# Antibody Fv design against a bacterial Endonuclease/Exonuclease/phosphatase family protein

The target is a bacterial protein of the Endonuclease/Exonuclease/phosphatase family.

Target sequence: MMVVNIHAVNFSLGVDVYSKQLLPIGDQIAHHSGPVIMAGDFNAWSRRRMNALYRFAREMSLRQVRFTDDQRRRAFGRPLDFVFYRGLNVSEASVLVTRASDHNPLLVEFSPGKPDK

Starting Fv: VH: EVQLQESGPSLVKPSQTLSLTCSVTGDSITRGEWSWIRKFPGNKLEYMGYISRFGFTLYHPSLKSRISITRDTSKNQYYLQLNSVTTEDTATYYCARHTEPYWGQGTSVTVSS VL: DIVLTQSPATLSVTPGDSVSLSCRASQSVYDLLHWYQQKSHESPRLLIKYASEKLSGIPSRFSGSGSGTDFTLSINSVETEDFGMYFCQQEYDDIPTFGGGTKLEIK

Backbone model:
């Protein structure tokens, strides 16, 4: 199982730089045959960044964890933190509301399962 | 210029496997994402699934138990297999580059005894 | 599943009329929504991606707007070549879904 922890580039560099930081991560994920978890702060606060992130996830055949009471930290109406996965089943997903950080923690439970075809 | 062409049978009997081929010219199928989409009688479209440039697949949940999308990079072709078809699988089938302007012309498939 | 509801189902107009086609999503898809045109005996043609981004070669009379759950395709002064089916598609979910379509037909 591969676990990728990401903190994506902030405001100062435009979408081309944002997309380019994903390329080496994509190469690693594409060559991994087992389950994958990719999580962190993707700083996808703009339309173009969010589209680039979702296109990247699609190219890697990664699914997005959905949160029922979605209290993730947002900027300009868009969540910043994401959990993507492949080859696993999500059994539980929640956002833990806290004042200890400006980002609420994400809690996700996975179970082994058949790879998504 | 990228071109896609569907080929396969126009008539398939219930309970059989529908097998279609998409032949791609003008670009390599190792680039982009390659989809199968179908249009039912009554003009309803369904995105069936895709194969990524790396060979990973994702399928529509309602088809997951009976669909397979594969490719042959040496022939620049990708394929649809749909097992255990019923008359409800009667549709026009399209191959397409995912979220792109490149679509095949479509092939009409009837499932009938 | 994200359901896209298109209205009206049929829109009968005279060339030169201006029209608006509606697509409503059952939950927010942000701006990850696309519009397709399909004329009789043709393959679908992508007109607008990401709610408002027109593809190269699409006539200026077409425009898209909206975000979240409510989206609109506008055709300013319909031409005879515009008659056919129009579909919205969301790309927010892992597998895209399409709306039921709007048929644009001559009155």

All structures and binding effects here are computed predictions that await experimental testing.

## CDR-H3, CDR-L3 and CDR-H1

The first variant changes H: glutamate 100 to tyrosine and L: aspartate 94 to phenylalanine (H: and L: mark the binder's heavy and light chains, each numbered sequentially; target residues have no prefix). The predicted effect is strongly negative. H:Glu100 has no stable contact, but L:Asp94 forms a salt bridge with Arg63 and backbone-mediated hydrogen bonds with Arg58 and Gln64. The variant cannot be placed reliably on the target. Losing the aspartate is the likelier cause, though neither change is isolated.

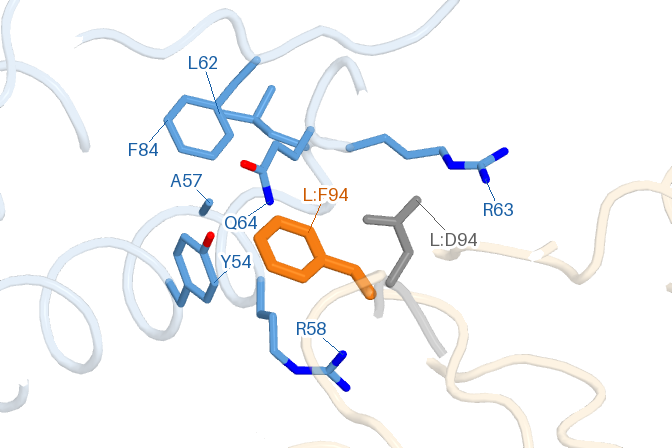
L: aspartate 94 to phenylalanine, with the old side chain gray, the new one orange, and target residues including Arg58, Arg63 and Gln64 blue. Only one of the repeated predictions is pictured each time, with dashes for its possible hydrogen bonds; the text follows the consensus of the predictions, so the two can differ.

Changing H: glutamate 33 to serine and H: histidine 98 to leucine has a positive predicted effect, and both changes are kept. H:Glu33 sits against the target's Glu59, so the small, neutral serine probably relieves charge repulsion. H:Leu98 gives up the histidine's hydrogen bond to Arg58 but still rests against it, and L:Asp93 gains a backbone hydrogen bond to that arginine. Either change could carry the benefit.

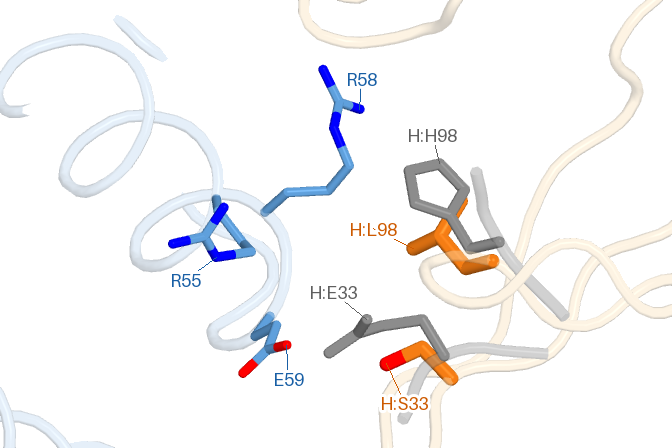
H: glutamate 33 to serine and H: histidine 98 to leucine, beside Arg55, Arg58 and Glu59.

For H: arginine 31 to serine, the predicted effect is positive, making this the best design so far. Neither residue contacts the target consistently, so contacts do not explain the gain. Shedding a positive charge may help against such an arginine-rich surface.

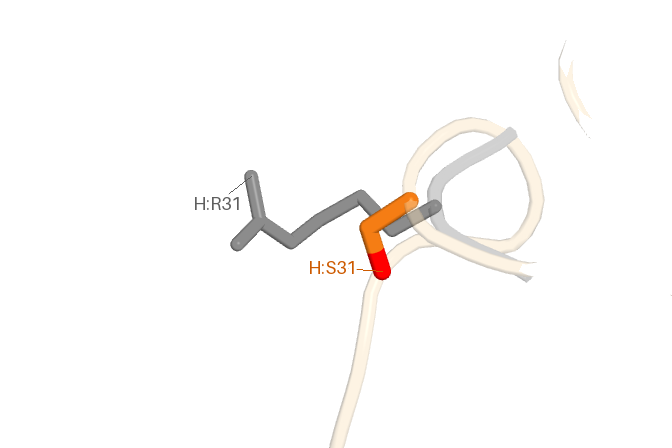
H: arginine 31 to serine, with no target residue near enough to draw.

## CDR-H2 and the light-chain loops

With H: phenylalanine 54 to aspartate, the predicted effect is neutral, and the change is not kept. The phenylalanine lies against Ala30 and Met60. The aspartate retains Ala30, loses Met60 and forms a salt bridge with Arg86, apparently an even trade of nonpolar contact for charge pairing.

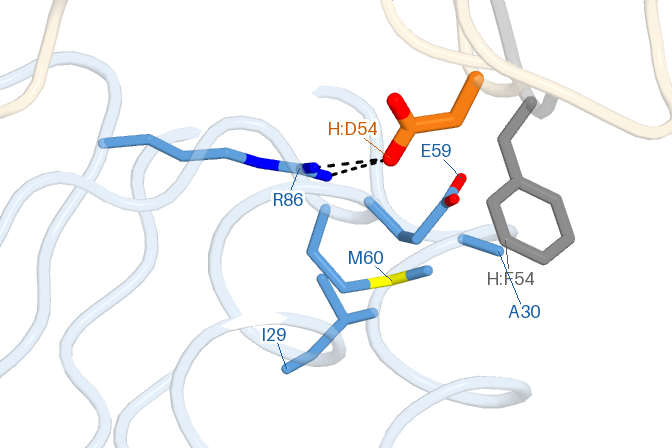
H: phenylalanine 54 to aspartate, near Ala30, Met60 and Arg86.

The change of L: aspartate 94 to tryptophan has a strongly negative predicted effect. Tryptophan still leans on Arg63, but the salt bridge disappears, along with the hydrogen bonds to Arg58 and Gln64. H:Leu58 also loses touch with Arg63. Because this change comes alone, it suggests that aromatic bulk cannot replace the aspartate's polar network.

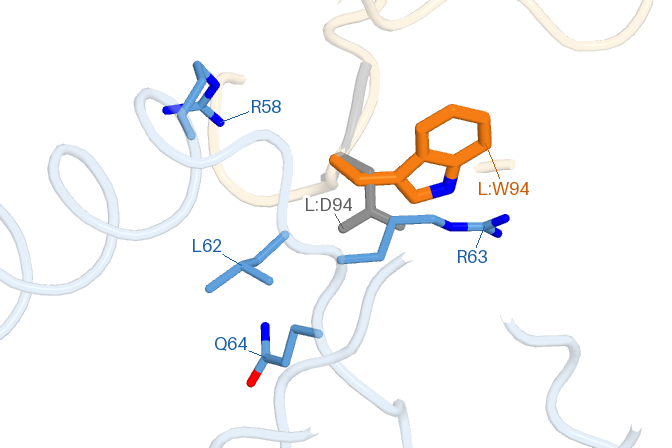
L: aspartate 94 to tryptophan, among Arg58, Leu62, Arg63 and Gln64.

The next variant combines H: serine 52 to arginine with H: phenylalanine 56 to tryptophan, and its predicted effect is strongly negative. In the best design so far, H:Ser52 only grazes Glu59 and Ser61, while H:Phe56 contacts Ala30, Arg86 and Asp116 and hydrogen-bonds to Ser61 through its backbone. No dependable binding geometry emerges for the variant. The larger side chains may crowd the loop, or the added positive charge may be unwelcome.

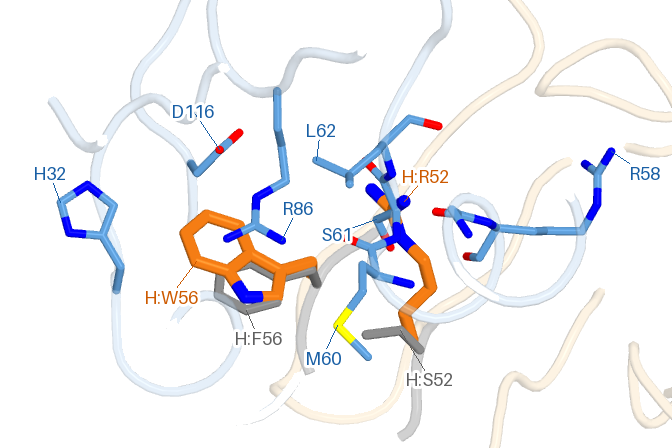
H: serine 52 to arginine and H: phenylalanine 56 to tryptophan, overlaid on the earlier design's pose near Arg58, Ser61, Arg86 and Asp116.

Changing L: serine 52 to aspartate has essentially no predicted effect, so serine stays. A glancing contact with Arg47 becomes a salt bridge. An ion pair like this may gain little more than it costs to strip water from the charges.

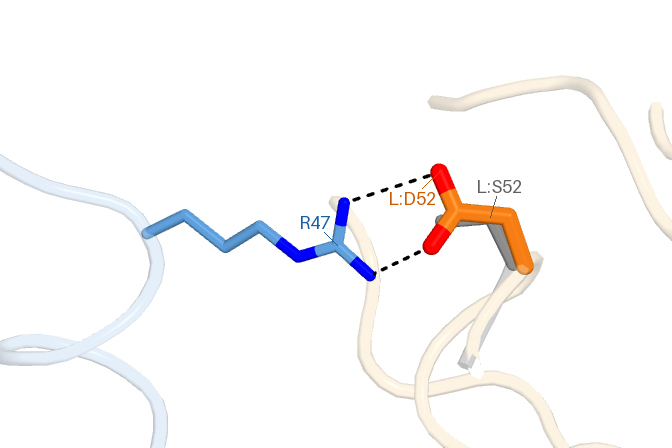
L: serine 52 to aspartate, next to Arg47.

## CDR-H3 and the contacts around the target helix

Together, H: phenylalanine 54 to leucine and H: threonine 99 to glutamate have a neutral predicted effect, and neither is kept. Leucine preserves the contacts with Ala30 and Met60, suggesting that they do not require a ring. Glutamate loses the threonine's contact with Arg55 and finds no lasting partner. Elsewhere, H:Tyr50 lets go of Arg58 while H:Ser52 gains a hydrogen bond to Ser61.

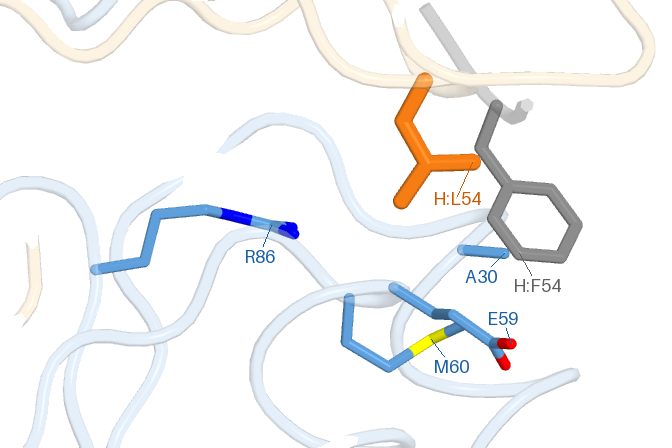
H: phenylalanine 54 to leucine, with Ala30, Glu59, Met60 and Arg86.

When H: leucine 58 to alanine accompanies H: threonine 99 to aspartate, the predicted effect is negative. H:Asp99 forms salt bridges with Arg55 and Arg58, but the short alanine no longer reaches Arg63. Backbone hydrogen bonds from H:Phe56 to Ser61 and from L:Tyr50 to Arg47 also disappear. These losses may outweigh the new charge pairs, although each change's share is unknown.

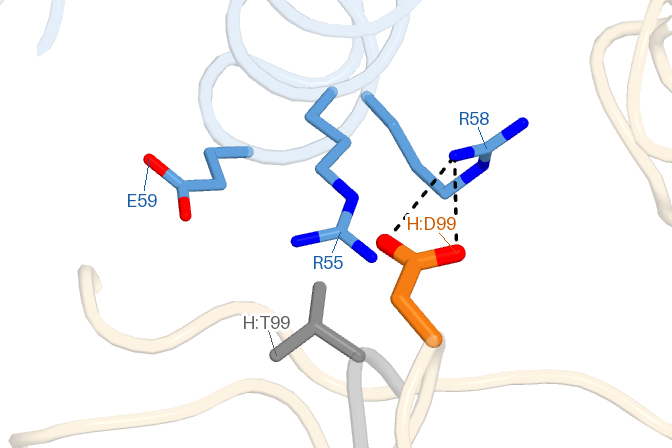
H: threonine 99 to aspartate, beside Arg55, Arg58 and Glu59.

For L: aspartate 31 to leucine with L: tyrosine 50 to phenylalanine, the predicted effect is strongly negative. Beforehand, L:Asp31 touches Arg47 and pairs with Arg78, while L:Tyr50 lies against Asn51 and hydrogen-bonds to Arg47 through its backbone. The variant's placement is too uncertain to show new contacts. Both changes remove polar groups, which may suit this polar patch poorly.

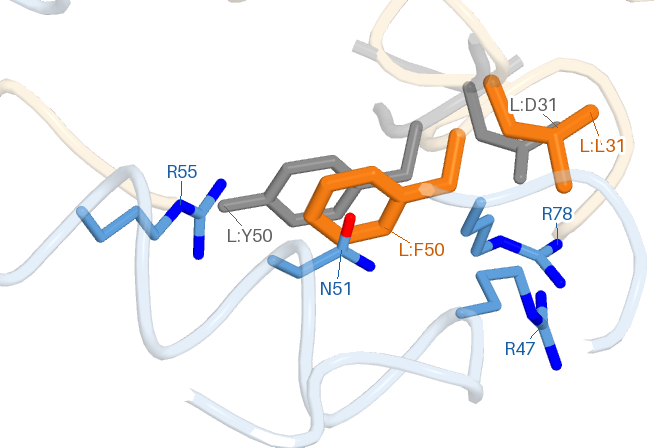
L: aspartate 31 to leucine and L: tyrosine 50 to phenylalanine, near Arg47, Asn51, Arg55 and Arg78.

Pairing H: threonine 99 to aspartate with L: aspartate 94 to phenylalanine gives a negative predicted effect. H:Asp99 forms a salt bridge with Arg55 but also approaches the like-charged Glu59. L:Phe94, like the earlier tryptophan, touches Arg63 without the aspartate's polar bonds. That shared loss is a plausible cause, and new salt bridges from H:Glu100 to Arg55 and L:Asp31 to Arg47 do not rescue the variant.

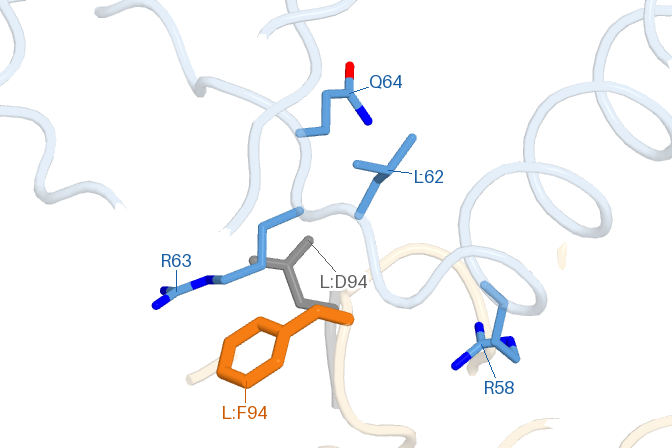
L: aspartate 94 to phenylalanine, among Arg58, Leu62, Arg63 and Gln64.

The changes H: serine 33 to arginine and L: leucine 32 to lysine have a strongly negative predicted effect. H:Ser33 only brushes Glu59, whereas L:Leu32 sits against Asn51 and Tyr54. Although arginine could in principle pair with Glu59, the variant yields no trustworthy model of the complex. Extra positive charge facing a basic surface, or loss of the leucine's nonpolar fit, could be responsible.

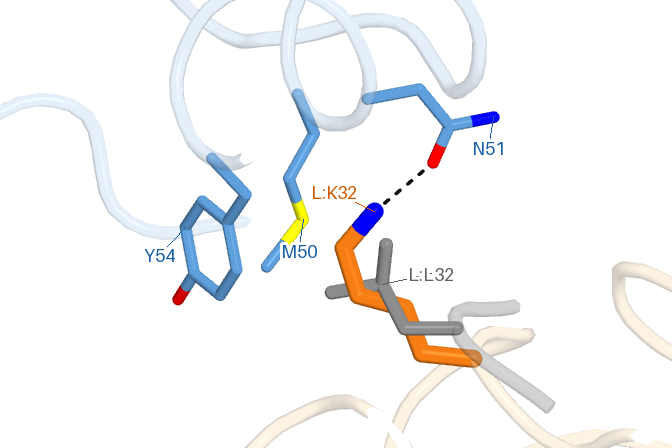
L: leucine 32 to lysine, beside Met50, Asn51 and Tyr54.

With H: leucine 58 to tyrosine and H: leucine 98 to phenylalanine, the predicted effect is strongly negative. The rings keep the leucines' respective contacts with Arg63 and Arg58, and the tyrosine adds a hydrogen bond to the Ser61 backbone. However, the binder shifts, separating H:Tyr50 from Arg58 and H:Phe56 from Ala30. One or both rings may be too bulky for the original fit.

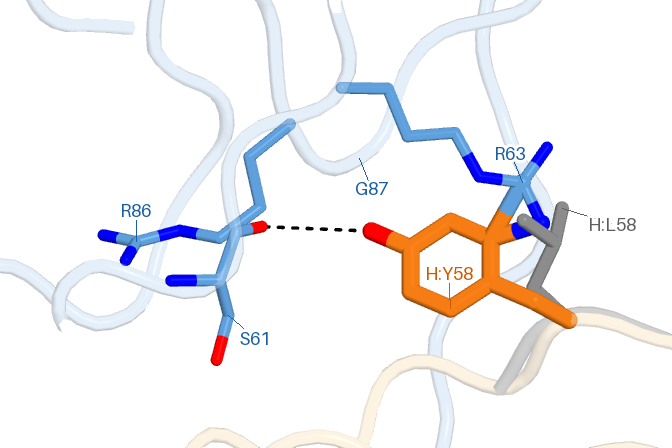
H: leucine 58 to tyrosine near Ser61, Arg63 and Arg86, with the old binder overlaid on the new pose.

## CDR-L1, CDR-L2 and CDR-H2

Changing L: aspartate 31 to serine and L: alanine 51 to valine has a positive predicted effect, and both are carried forward. Serine gives up the Arg78 salt bridge, stays against Arg47 and gains a hydrogen bond to Asn51. That salt bridge is thus dispensable here, and the earlier leucine may instead have been too large or nonpolar. Neither L:Ala51 nor L:Val51 has a persistent target contact, but valine could help indirectly, so the credit cannot be assigned.

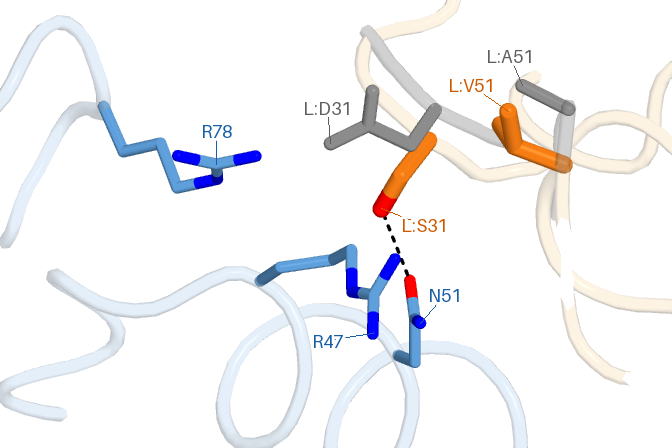
L: aspartate 31 to serine and L: alanine 51 to valine, near Arg47, Asn51 and Arg78.

On its own, H: phenylalanine 56 to tryptophan has a neutral predicted effect and is not kept. In the best design so far, the phenylalanine touches Arg86 and Lys117. Tryptophan contacts the target's Ser33, Ser61 and Arg86, while H:Tyr50 loses its hold on Arg58. This tolerance points to H:Arg52, or the combination, as the problem in the earlier pair, though the background now differs.

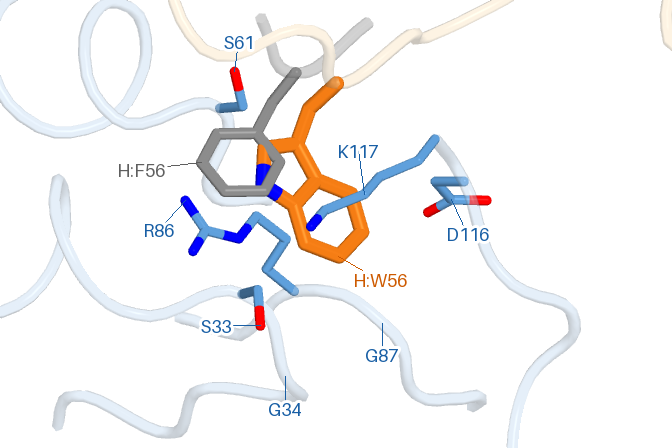
H: phenylalanine 56 to tryptophan, with the target's Ser33, Ser61, Arg86 and Lys117.

For H: phenylalanine 56 to asparagine, the predicted effect is negligible, and phenylalanine stays. Asparagine loses Lys117 but remains against Arg86, hydrogen-bonds to it and adds a backbone hydrogen bond to Ser61. Polar bonds seem able to stand in for the ring here.

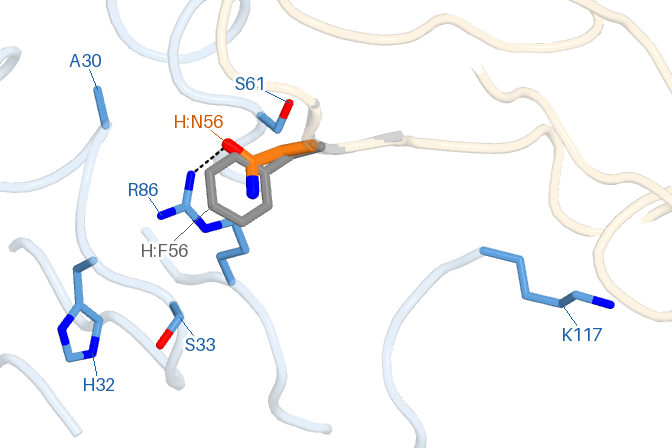
H: phenylalanine 56 to asparagine, near Ser61, Arg86 and Lys117.

The change of H: threonine 57 to alanine is neutral in predicted effect and is not adopted. Threonine only skims Asp116 and Lys117, and alanine is similarly peripheral to Ser61 and Asp116. This side chain probably contributes little.

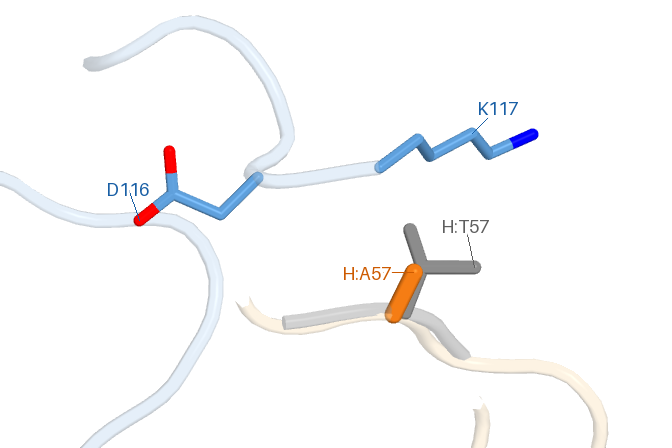
H: threonine 57 to alanine, beside Asp116 and Lys117.

Changing L: tyrosine 30 to asparagine has a strongly negative predicted effect. The tyrosine nestles against Met50, Arg78 and Pro79 and hydrogen-bonds to Arg74. With asparagine, no reliable bound arrangement is found. The shorter side chain probably can neither cover that surface nor reach Arg74.

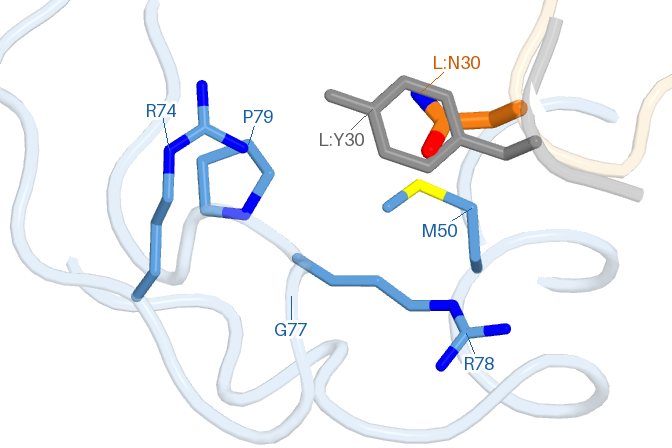
L: tyrosine 30 to asparagine, among Met50, Arg74, Arg78 and Pro79.

## The whole interface

The best design overall carries H: arginine 31 to serine, H: glutamate 33 to serine, H: histidine 98 to leucine, L: aspartate 31 to serine and L: alanine 51 to valine. Relative to the start, their combined predicted effect is strongly positive, and the interface is modelled with confidence.

Final Fv: VH: EVQLQESGPSLVKPSQTLSLTCSVTGDSITSGSWSWIRKFPGNKLEYMGYISRFGFTLYHPSLKSRISITRDTSKNQYYLQLNSVTTEDTATYYCARLTEPYWGQGTSVTVSS VL: DIVLTQSPATLSVTPGDSVSLSCRASQSVYSLLHWYQQKSHESPRLLIKYVSEKLSGIPSRFSGSGSGTDFTLSINSVETEDFGMYFCQQEYDDIPTFGGGTKLEIK

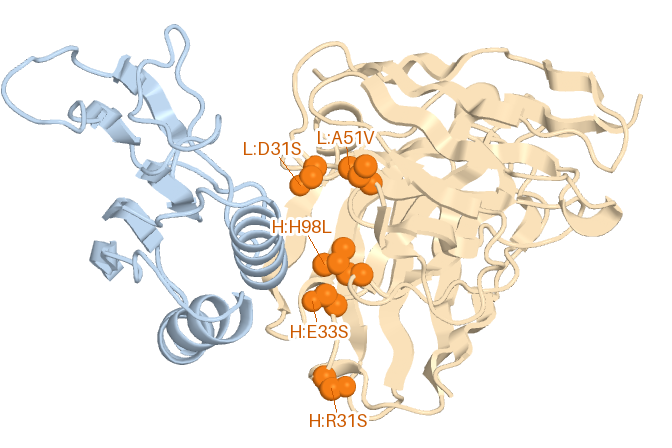
The final complex, with the target pale blue, the binder pale orange and side chains that differ from the start as orange spheres.

The predictions favor keeping the light-chain anchors that single changes identify: L:Asp94, a small acid that pairs with Arg63 and bonds to Arg58 and Gln64, and L:Tyr30, a hydrogen-bonding ring against Met50, Arg78 and Pro79. The target's Arg58 is a hub, surrounded by CDR-L3, H:Tyr50 and H:Leu98. L:Tyr92 against Met50 and Tyr54, L:Asp93 with Arg66, and H:Arg53 with Glu59 also form part of the modelled interface, but no variant tests them.

Small, neutral serine is favored at H:31 and, on the evidence of paired changes, at H:33 and L:31. Paired changes likewise support medium-sized leucines at H:58, H:98 and L:32. Positions H:54, H:56, H:57 and L:52 tolerate alternatives without predicted gain.

The predictions argue against aromatics at L:94 and against shortening L:Tyr30 to asparagine. Less certainly, they disfavor an acid beside Glu59, added positive charges, rings in place of H:Leu58 and H:Leu98, and stripping polar groups near Arg47 and Asn51. Extra salt bridges bring no clear predicted benefit on this arginine-rich surface, so the favored binder preserves its anchors and surrounds them with modestly sized side chains that avoid repulsion.